The target is cellular retinoic acid-binding protein 1.

Target sequence: MPNFAGTWKMRSSENFDELLKALGVNAMLRKVAVAAASKPHVEIRQDGDQFYIKTSTTVRTTEINFKVGEGFEEETVDGRKCRSLPTWENENKIHCTQTLLEGDGPKTYWTRELANDELILTFGADDVVCTRIYVRE

Starting binder: MSDLSDEEAEEIASFLKEVVEQLEPRFSEGDYRELLKKLDGAKDPFDKFRIINRFIKEHLGDD

Structure prediction before any mutation:
Amino acid sequence: MPNFAGTWKMRSSENFDELLKALGVNAMLRKVAVAAASKPHVEIRQDGDQFYIKTSTTVRTTEINFKVGEGFEEETVDGRKCRSLPTWENENKIHCTQTLLEGDGPKTYWTRELANDELILTFGADDVVCTRIYVRE
Amino acid sequence: MSDLSDEEAEEIASFLKEVVEQLEPRFSEGDYRELLKKLDGAKDPFDKFRIINRFIKEHLGDD
């Protein structure tokens, strides 16, 4: 049984700039966004398929509540409103597809996976993947 | 005593202000005034980021 619950700090991030570029974010804004998202703190509570995830950065705090298998509303990485549908890809990995509520843009998704006592978060935009690895506090 | 997140948020806001100032020559005078007006209504630094990002896409045509 996966245990995502706990508090997590980011240890590494790869391709965040490239992800923002795929989302159409201007180069000067990407530099600011990379700096602003460099120290996220994550709190996860889990009860079976029910999740609460609080993410805190310098520029905002977000909270999402979802049950795996049921859609919910959130924002893409670049702040556009979407409907997200999380599903279990395997026993340790949630895959979440996202559909923009308004407008057009790249296809986006995220995954959250437990592996080797690490939380591995990926963000996808079309064929670009950003990987962020978190460790328990 | 000051909150460390408040200090970091001020630094990000300053960087965003620099982005807006460096982009000023890329906008018409009317568009730039509109951008500044929308930024006055922003709730937090991420809201400013969102406003600037959308404005660039709509007015500068990055293709």
């Amino acid at each position: 049984m996966p245990n995502f619950a706990g508090t997590w700090k980011m240890r590494s991030s790869e391709n965040f700039d490239e992800l923002l570029k795929a989302l159409g974010v201007n180069a000067m804004l990407r530099k600011v966004a990379v700096a602003a998202a460099s120290k996220p703190h994550v709190e996860i509570r889990q009860d079976g398929d029910q999740f609460y995830i609080k993410t805190s950065t310098t520029v905002r705090t977000t909270e999402i509540n979802f049950k795996v298998g049921e859609g919910f509303e959130e924002e893409t990485v670049d702040g556009r409103k979407c409907r997200s549908l999380p599903t279990w890809e395997n026993e340790n990995k949630i895959h979440c597809t996202q559909t923009l509520l308004e407008g057009d843009g790249p296809k986006t998704y995220w995954t959250r996976e437990l592996a080797n006592d690490e939380l591995i978060l990926t963000f996808g935009a079309d064929d670009v993947v950003c990987t962020r690895i978190y460790v328990r506090e | 005593m000051s909150d460390l997140s408040d200090e970091e948020a001020e630094e990000i806001a300053s960087f965003l202000k620099e982005v807006v100032e460096q982009l000023e020559p890329r906008f018409s005078e009317g568009d730039y005034r509109e951008l500044l007006k929308k930024l006055d209504g922003a709730k937090d630094p991420f809201d400013k980021f969102r406003i600037i990002n959308r404005f660039i896409k709509e007015h500068l045509g990055d293709d």

Every structure and outcome here is a computed prediction, with no affinity measurements behind it.

## Step 1: Positions 5, 8, 22 and 44

What happens when the binder changes S to G at position 5, E to D at 8, Q to M at 22 and D to Q at 44? It scores about level with the start, which remains the working design. The shorter D8 loses a hydrogen bond to target T58, and binder F46 loses its contact with target V59. M22 rests against target M28 just as Q22 did.

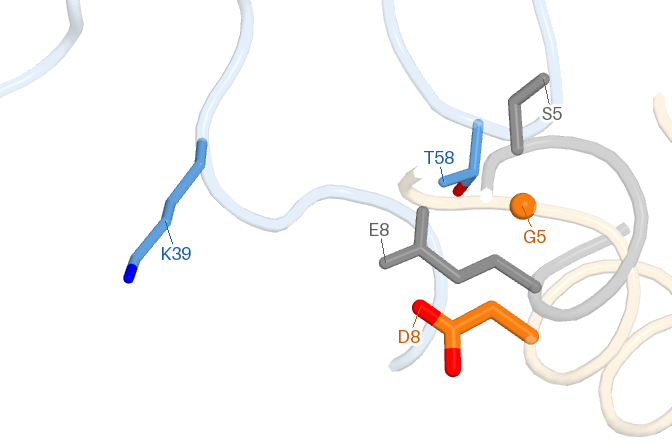
E to D at 8 and S to G at 5 near target K39 and T58, with old side chains gray, new ones orange and target residues blue. Here and below, any dashes link polar atoms that lie close in one sampled model; the text goes by what most predictions agree on, which may be fewer bonds.

## Step 2: Positions 8, 16, 49 and 57

How about E to Q at position 8, L to G at 16, F to L at 49 and K to E at 57? This scores far below the working design, with no reliable pose. Glycine removes the side chain that covered target V32, and E57 reverses a charge that paired with target D78. Either could contribute.

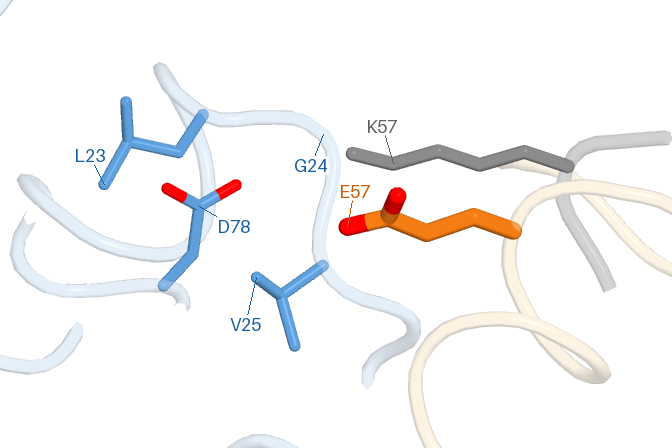
K to E at 57, overlaid on the earlier pose near target L23, G24 and D78.

## Step 3: Positions 12 and 57

What do I to V at position 12 and K to P at 57 do? The pair scores below the working design. V12 still meets target A36 and V59 but misses A35. Proline, which tends to disrupt helices, gives up the lysine's links to target L23, G24 and D78. A new salt bridge between binder E8 and target K39 apparently cannot compensate.

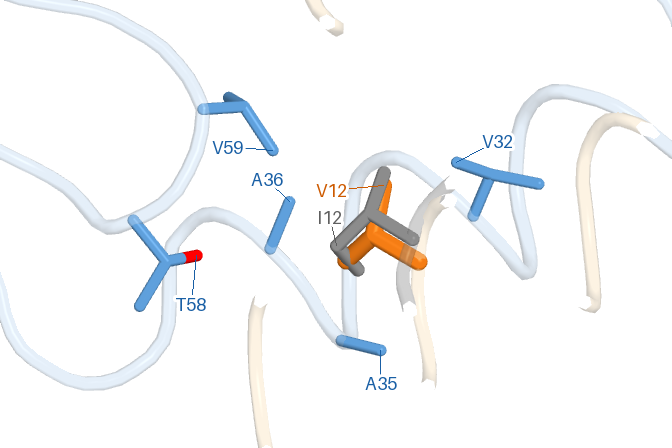
I to V at 12 near target A35, A36 and V59.

## Step 4: Positions 8, 22, 52 and 57

What follows from E to D at position 8, Q to N at 22, I to V at 52 and K to E at 57? The variant scores far below the working design and cannot be placed with confidence. As in step 2, E57 may repel target D78, though trimming binder I52 could also loosen its fit against target L29.

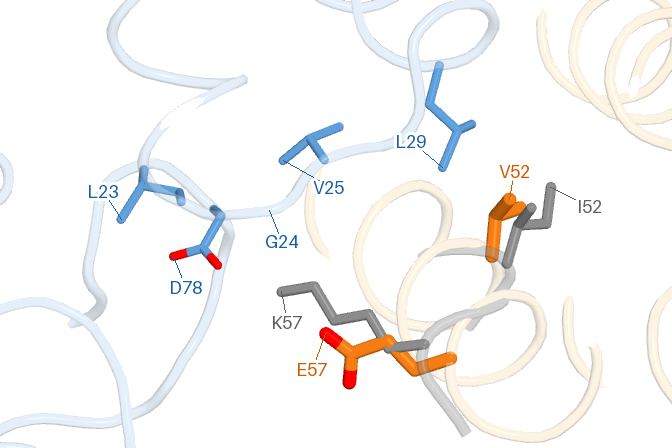
K to E at 57 and I to V at 52, overlaid near target L29 and D78.

## Step 5: Positions 8, 46, 49 and 52

How do E to R at position 8, F to K at 46, F to W at 49 and I to L at 52 fare? Together they score far below the working design, leaving the pose uncertain. The phenylalanines covered greasy surface including target V25, L29 and V59, where a charge or a larger ring may fit poorly.

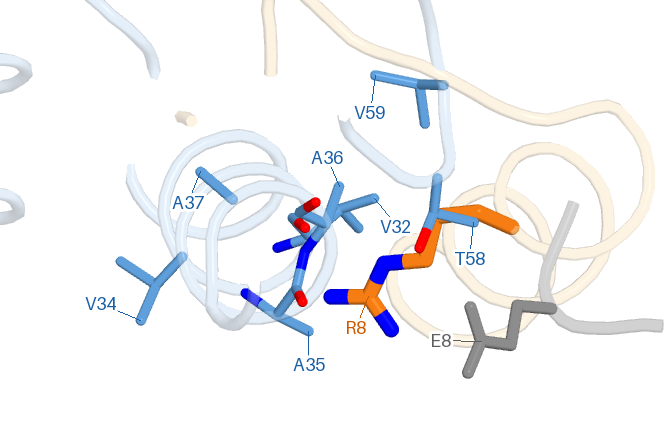
E to R at 8, overlaid near target A35, A36 and T58.

## Step 6: Position 9

What does A to Y at position 9 do alone? It scores far below the working design, and no convincing complex emerges. Binder A9 only grazed target T58, so the likely problem is a lack of room for the ring.

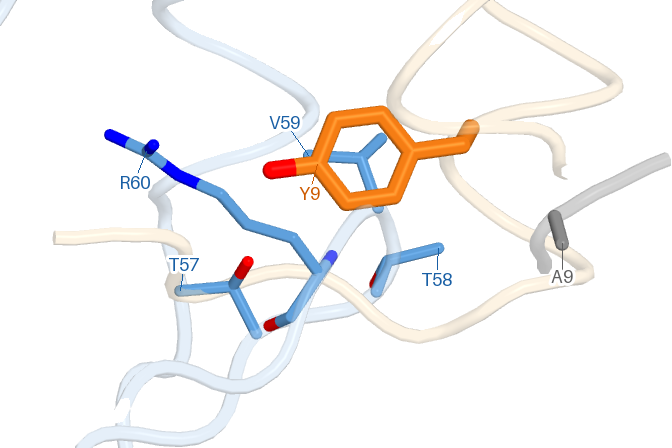
A to Y at 9, overlaid near target T57, T58 and V59.

## Step 7: Positions 5, 10, 40 and 63

What about S to D at position 5, E to R at 10, D to R at 40 and D to N at 63? This set scores above the working design, and all four edits carry forward. Only N63 makes a lasting contact, a backbone hydrogen bond with target N26. The binder also becomes less negative, which might help, but no edit can be credited individually.

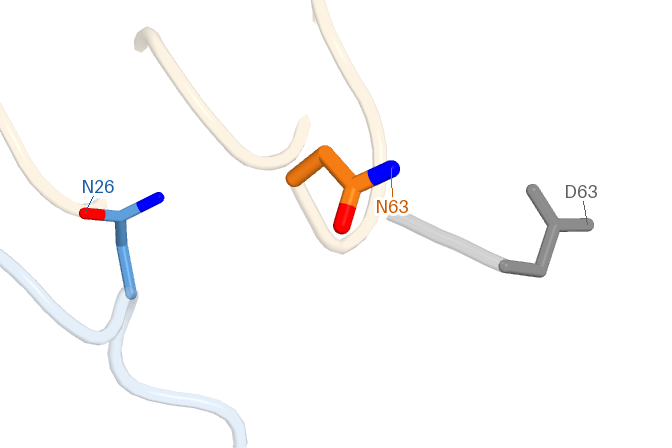
D to N at 63 near target N26, with the old binder overlaid on the new pose.

## Step 8: Positions 45 and 49

Where do P to V at position 45 and F to Y at 49 lead? They score far below the working design, without a trustworthy pose. Binder P45 sat against target V59, and F49 against target V25, L29 and A33. Tyrosine's hydroxyl may be costly to bury in that nonpolar patch.

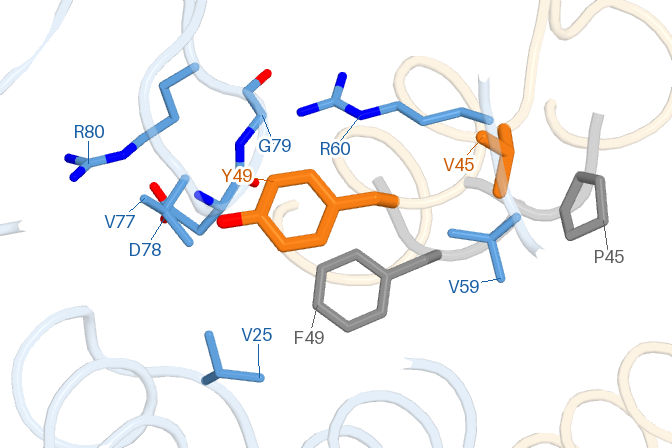
F to Y at 49 and P to V at 45, overlaid near target V25, V59 and R60.

## Step 9: Positions 23, 44, 46 and 63

What comes of L to A at position 23, D to A at 44, F to Y at 46 and N to Y at 63? The result scores far below the working design, its placement unresolved. Alanine offers target M28 less surface, while the ring beside target R60 and G79 gains a hydroxyl. Both are plausible costs.

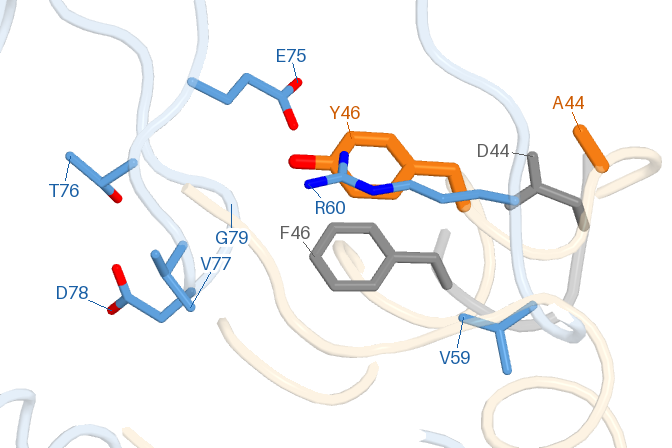
F to Y at 46 and D to A at 44, overlaid near target V59, R60 and G79.

## Step 10: Positions 9, 12, 19 and 23

How does the binder respond to A to S at position 9, I to R at 12, V to A at 19 and L to V at 23? It scores far below the working design and has no dependable pose. Arginine brings charge where isoleucine met target A35, A36 and V59, and the smaller residues at 19 and 23 probably cover target M28 less well.

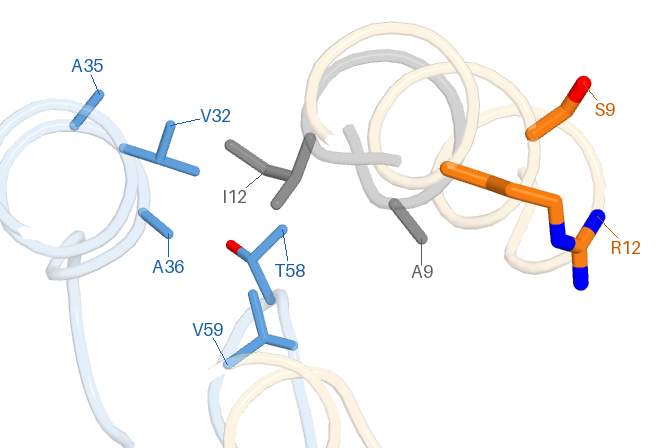
I to R at 12 and A to S at 9, overlaid near target A36, T58 and V59.

## Step 11: Positions 1, 9, 53 and 62

And M to E at position 1, A to L at 9, N to T at 53 and D to N at 62? These score far below the working design, with no clear docking arrangement. Bulk at position 9 is again a suspect, although replacing binder N53 may also disturb its contact with target L29.

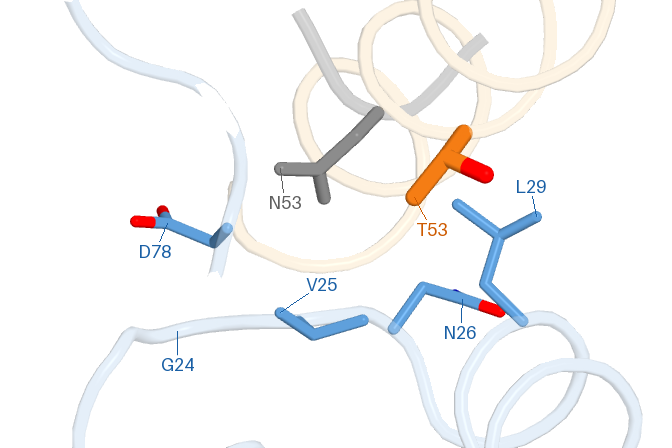
N to T at 53, overlaid near target G24, N26 and L29.

## Step 12: Position 8

What does E to D at position 8 do by itself? It scores about even with the working design and is not kept. The shorter acid only brushes target K39 and T58, suggesting that the glutamate's closer fit against T58 adds little.

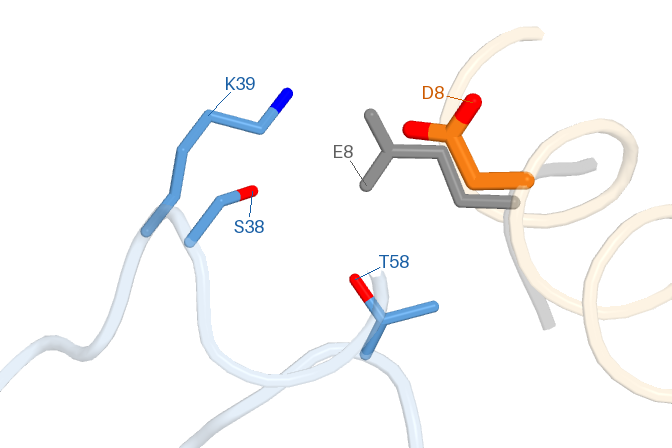
E to D at 8 near target S38, K39 and T58.

## Step 13: Position 4

How does L to V at position 4 compare? It scores roughly level, so the working design stays. Neither side chain keeps in touch with the target, which fits the result.

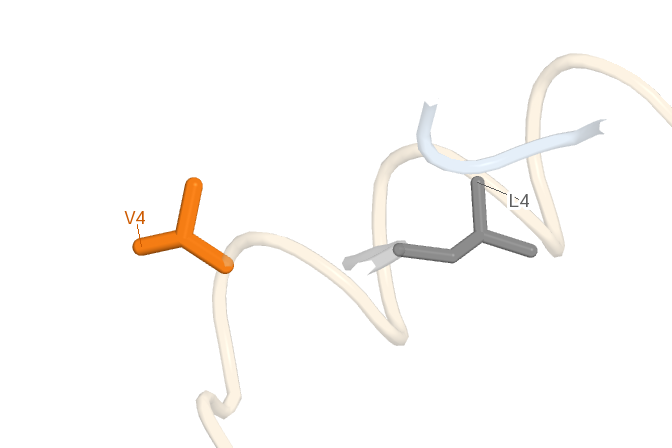
L to V at 4, with the old binder overlaid and no target residue close enough to draw.

## Step 14: Positions 4 and 16

What happens with L to Q at position 4 and L to V at 16? The pair scores far below the working design. Q4 skims target K39 and V16 still meets target V32, but binder I12 loses target A36 and binder K57 stops packing against target G24. Valine, shorter and less suited to helices, may shift how the binder sits.

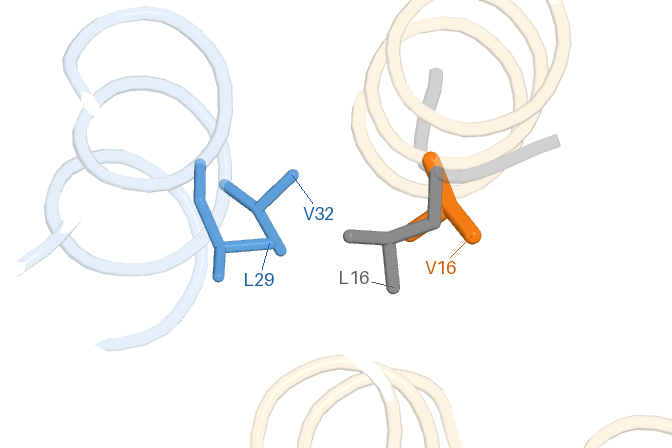
L to V at 16 near target L29 and V32.

## Step 15: Positions 45 and 49

What about P to L at position 45 and F to I at 49? This variant scores above the working design and replaces it. I49 keeps target L29 and A33 and trades V25 for V32, while L45 makes only glancing contacts.

Elsewhere, binder K43 forms a salt bridge with target E75, and binder F15 and D44 reach target K31 and R60, respectively. Binder Q22 and F46 lose contacts, but binder R50 no longer sits near the like charge of target R60. Compact, nonpolar isoleucine may let the helices settle better, though its effect is not isolated.

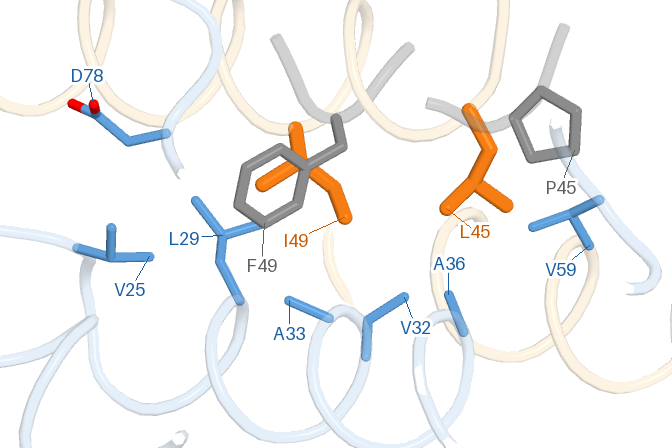
F to I at 49 and P to L at 45 near target L29, V32, A33 and V59.

## Step 16: Position 15

Where does F to M at position 15 lead? It scores above the working design and is carried forward. The ring lay against target K31 and V32, whereas methionine lies against V32 and A35. Its flexible chain may follow this nonpolar face of the target helix more closely.

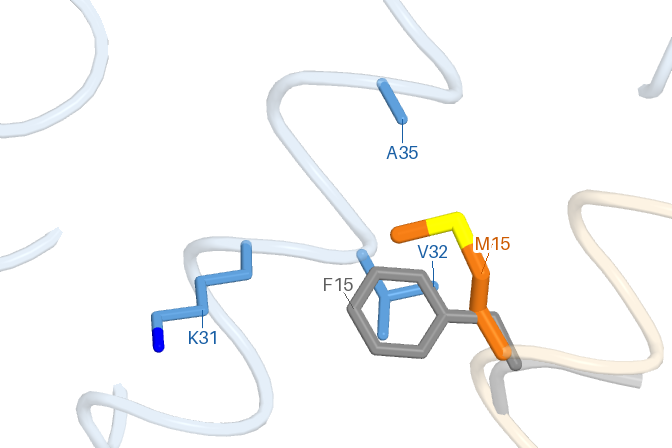
F to M at 15 near target K31, V32 and A35.

## Step 17: Position 50

How does R to I at position 50 fare? It scores below the working design. Isoleucine keeps target G79 and adds D78, and binder E8, M15 and Q22 gain contacts too. However, binder N53 loses a hydrogen bond to the backbone of target G24. That loss, or removing a positive charge near acidic target D78, may outweigh the gains.

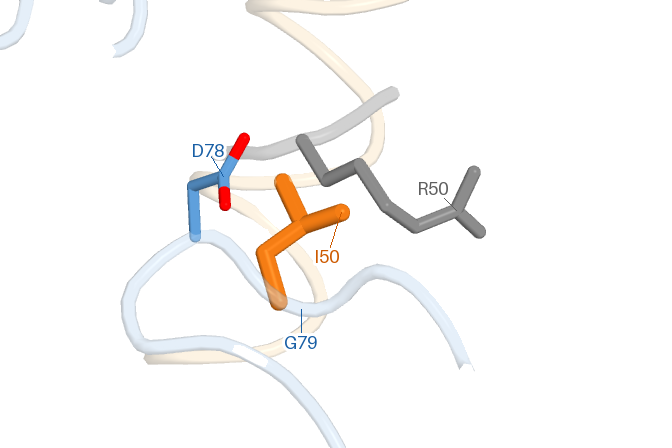
R to I at 50 near target D78 and G79.

## Step 18: Positions 16 and 50

What if L to I at position 16 accompanies R to I at 50? The combination scores below the working design. I16 scarcely reaches target V32, and binder N53 and K57 both lose their hydrogen bonds to target G24. The edit at 50 was unfavorable alone, so the share due to I16 is unclear.

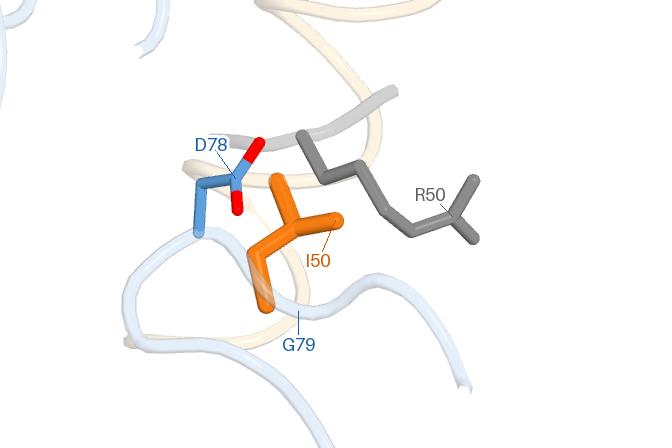
R to I at 50 beside target D78 and G79.

## What this target wants

The best design comes from step 16 and combines the edits of steps 7, 15 and 16. It scores far above the start, with a confidently predicted interface.

Final binder: MSDLDDEEAREIASMLKEVVEQLEPRFSEGDYRELLKKLRGAKDLFDKIRIINRFIKEHLGDN

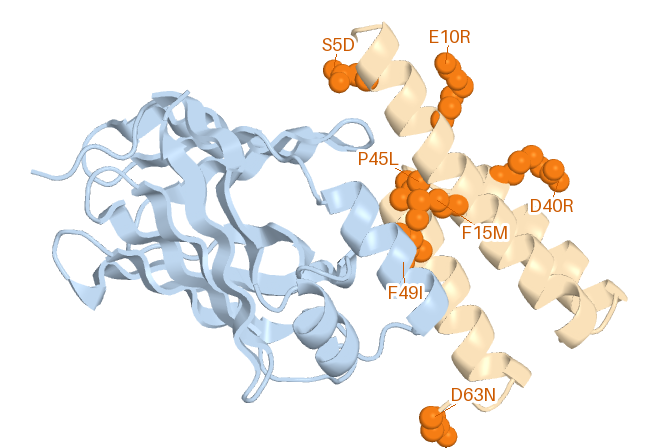
The final complex, with the target pale blue, the binder pale orange and side chains that differ from the start as orange spheres.

The predictions favor a nonpolar binder face over target M28, L29, V32, A33, A35, A36 and V59. The binder's first helix supplies I12, M15, L16, V19 and L23, and its third supplies L45, F46, I49 and I52. Methionine is preferred to phenylalanine at 15, and leucine at 45 with isoleucine at 49 is favored as a pair.

Around that face, the predictions favor polar partners: binder N53 and K57 hydrogen bond to the backbone of target G24, binder K43 pairs with target E75, and arginine is preferred to isoleucine at 50. Positions 4 and 8 tolerate conservative shortening.

The clearest thing to avoid is a large side chain at position 9. Combined edits also cast doubt on glutamate or proline at 57, anything smaller than leucine at 16, charges at 12 or 46, and larger rings at 49.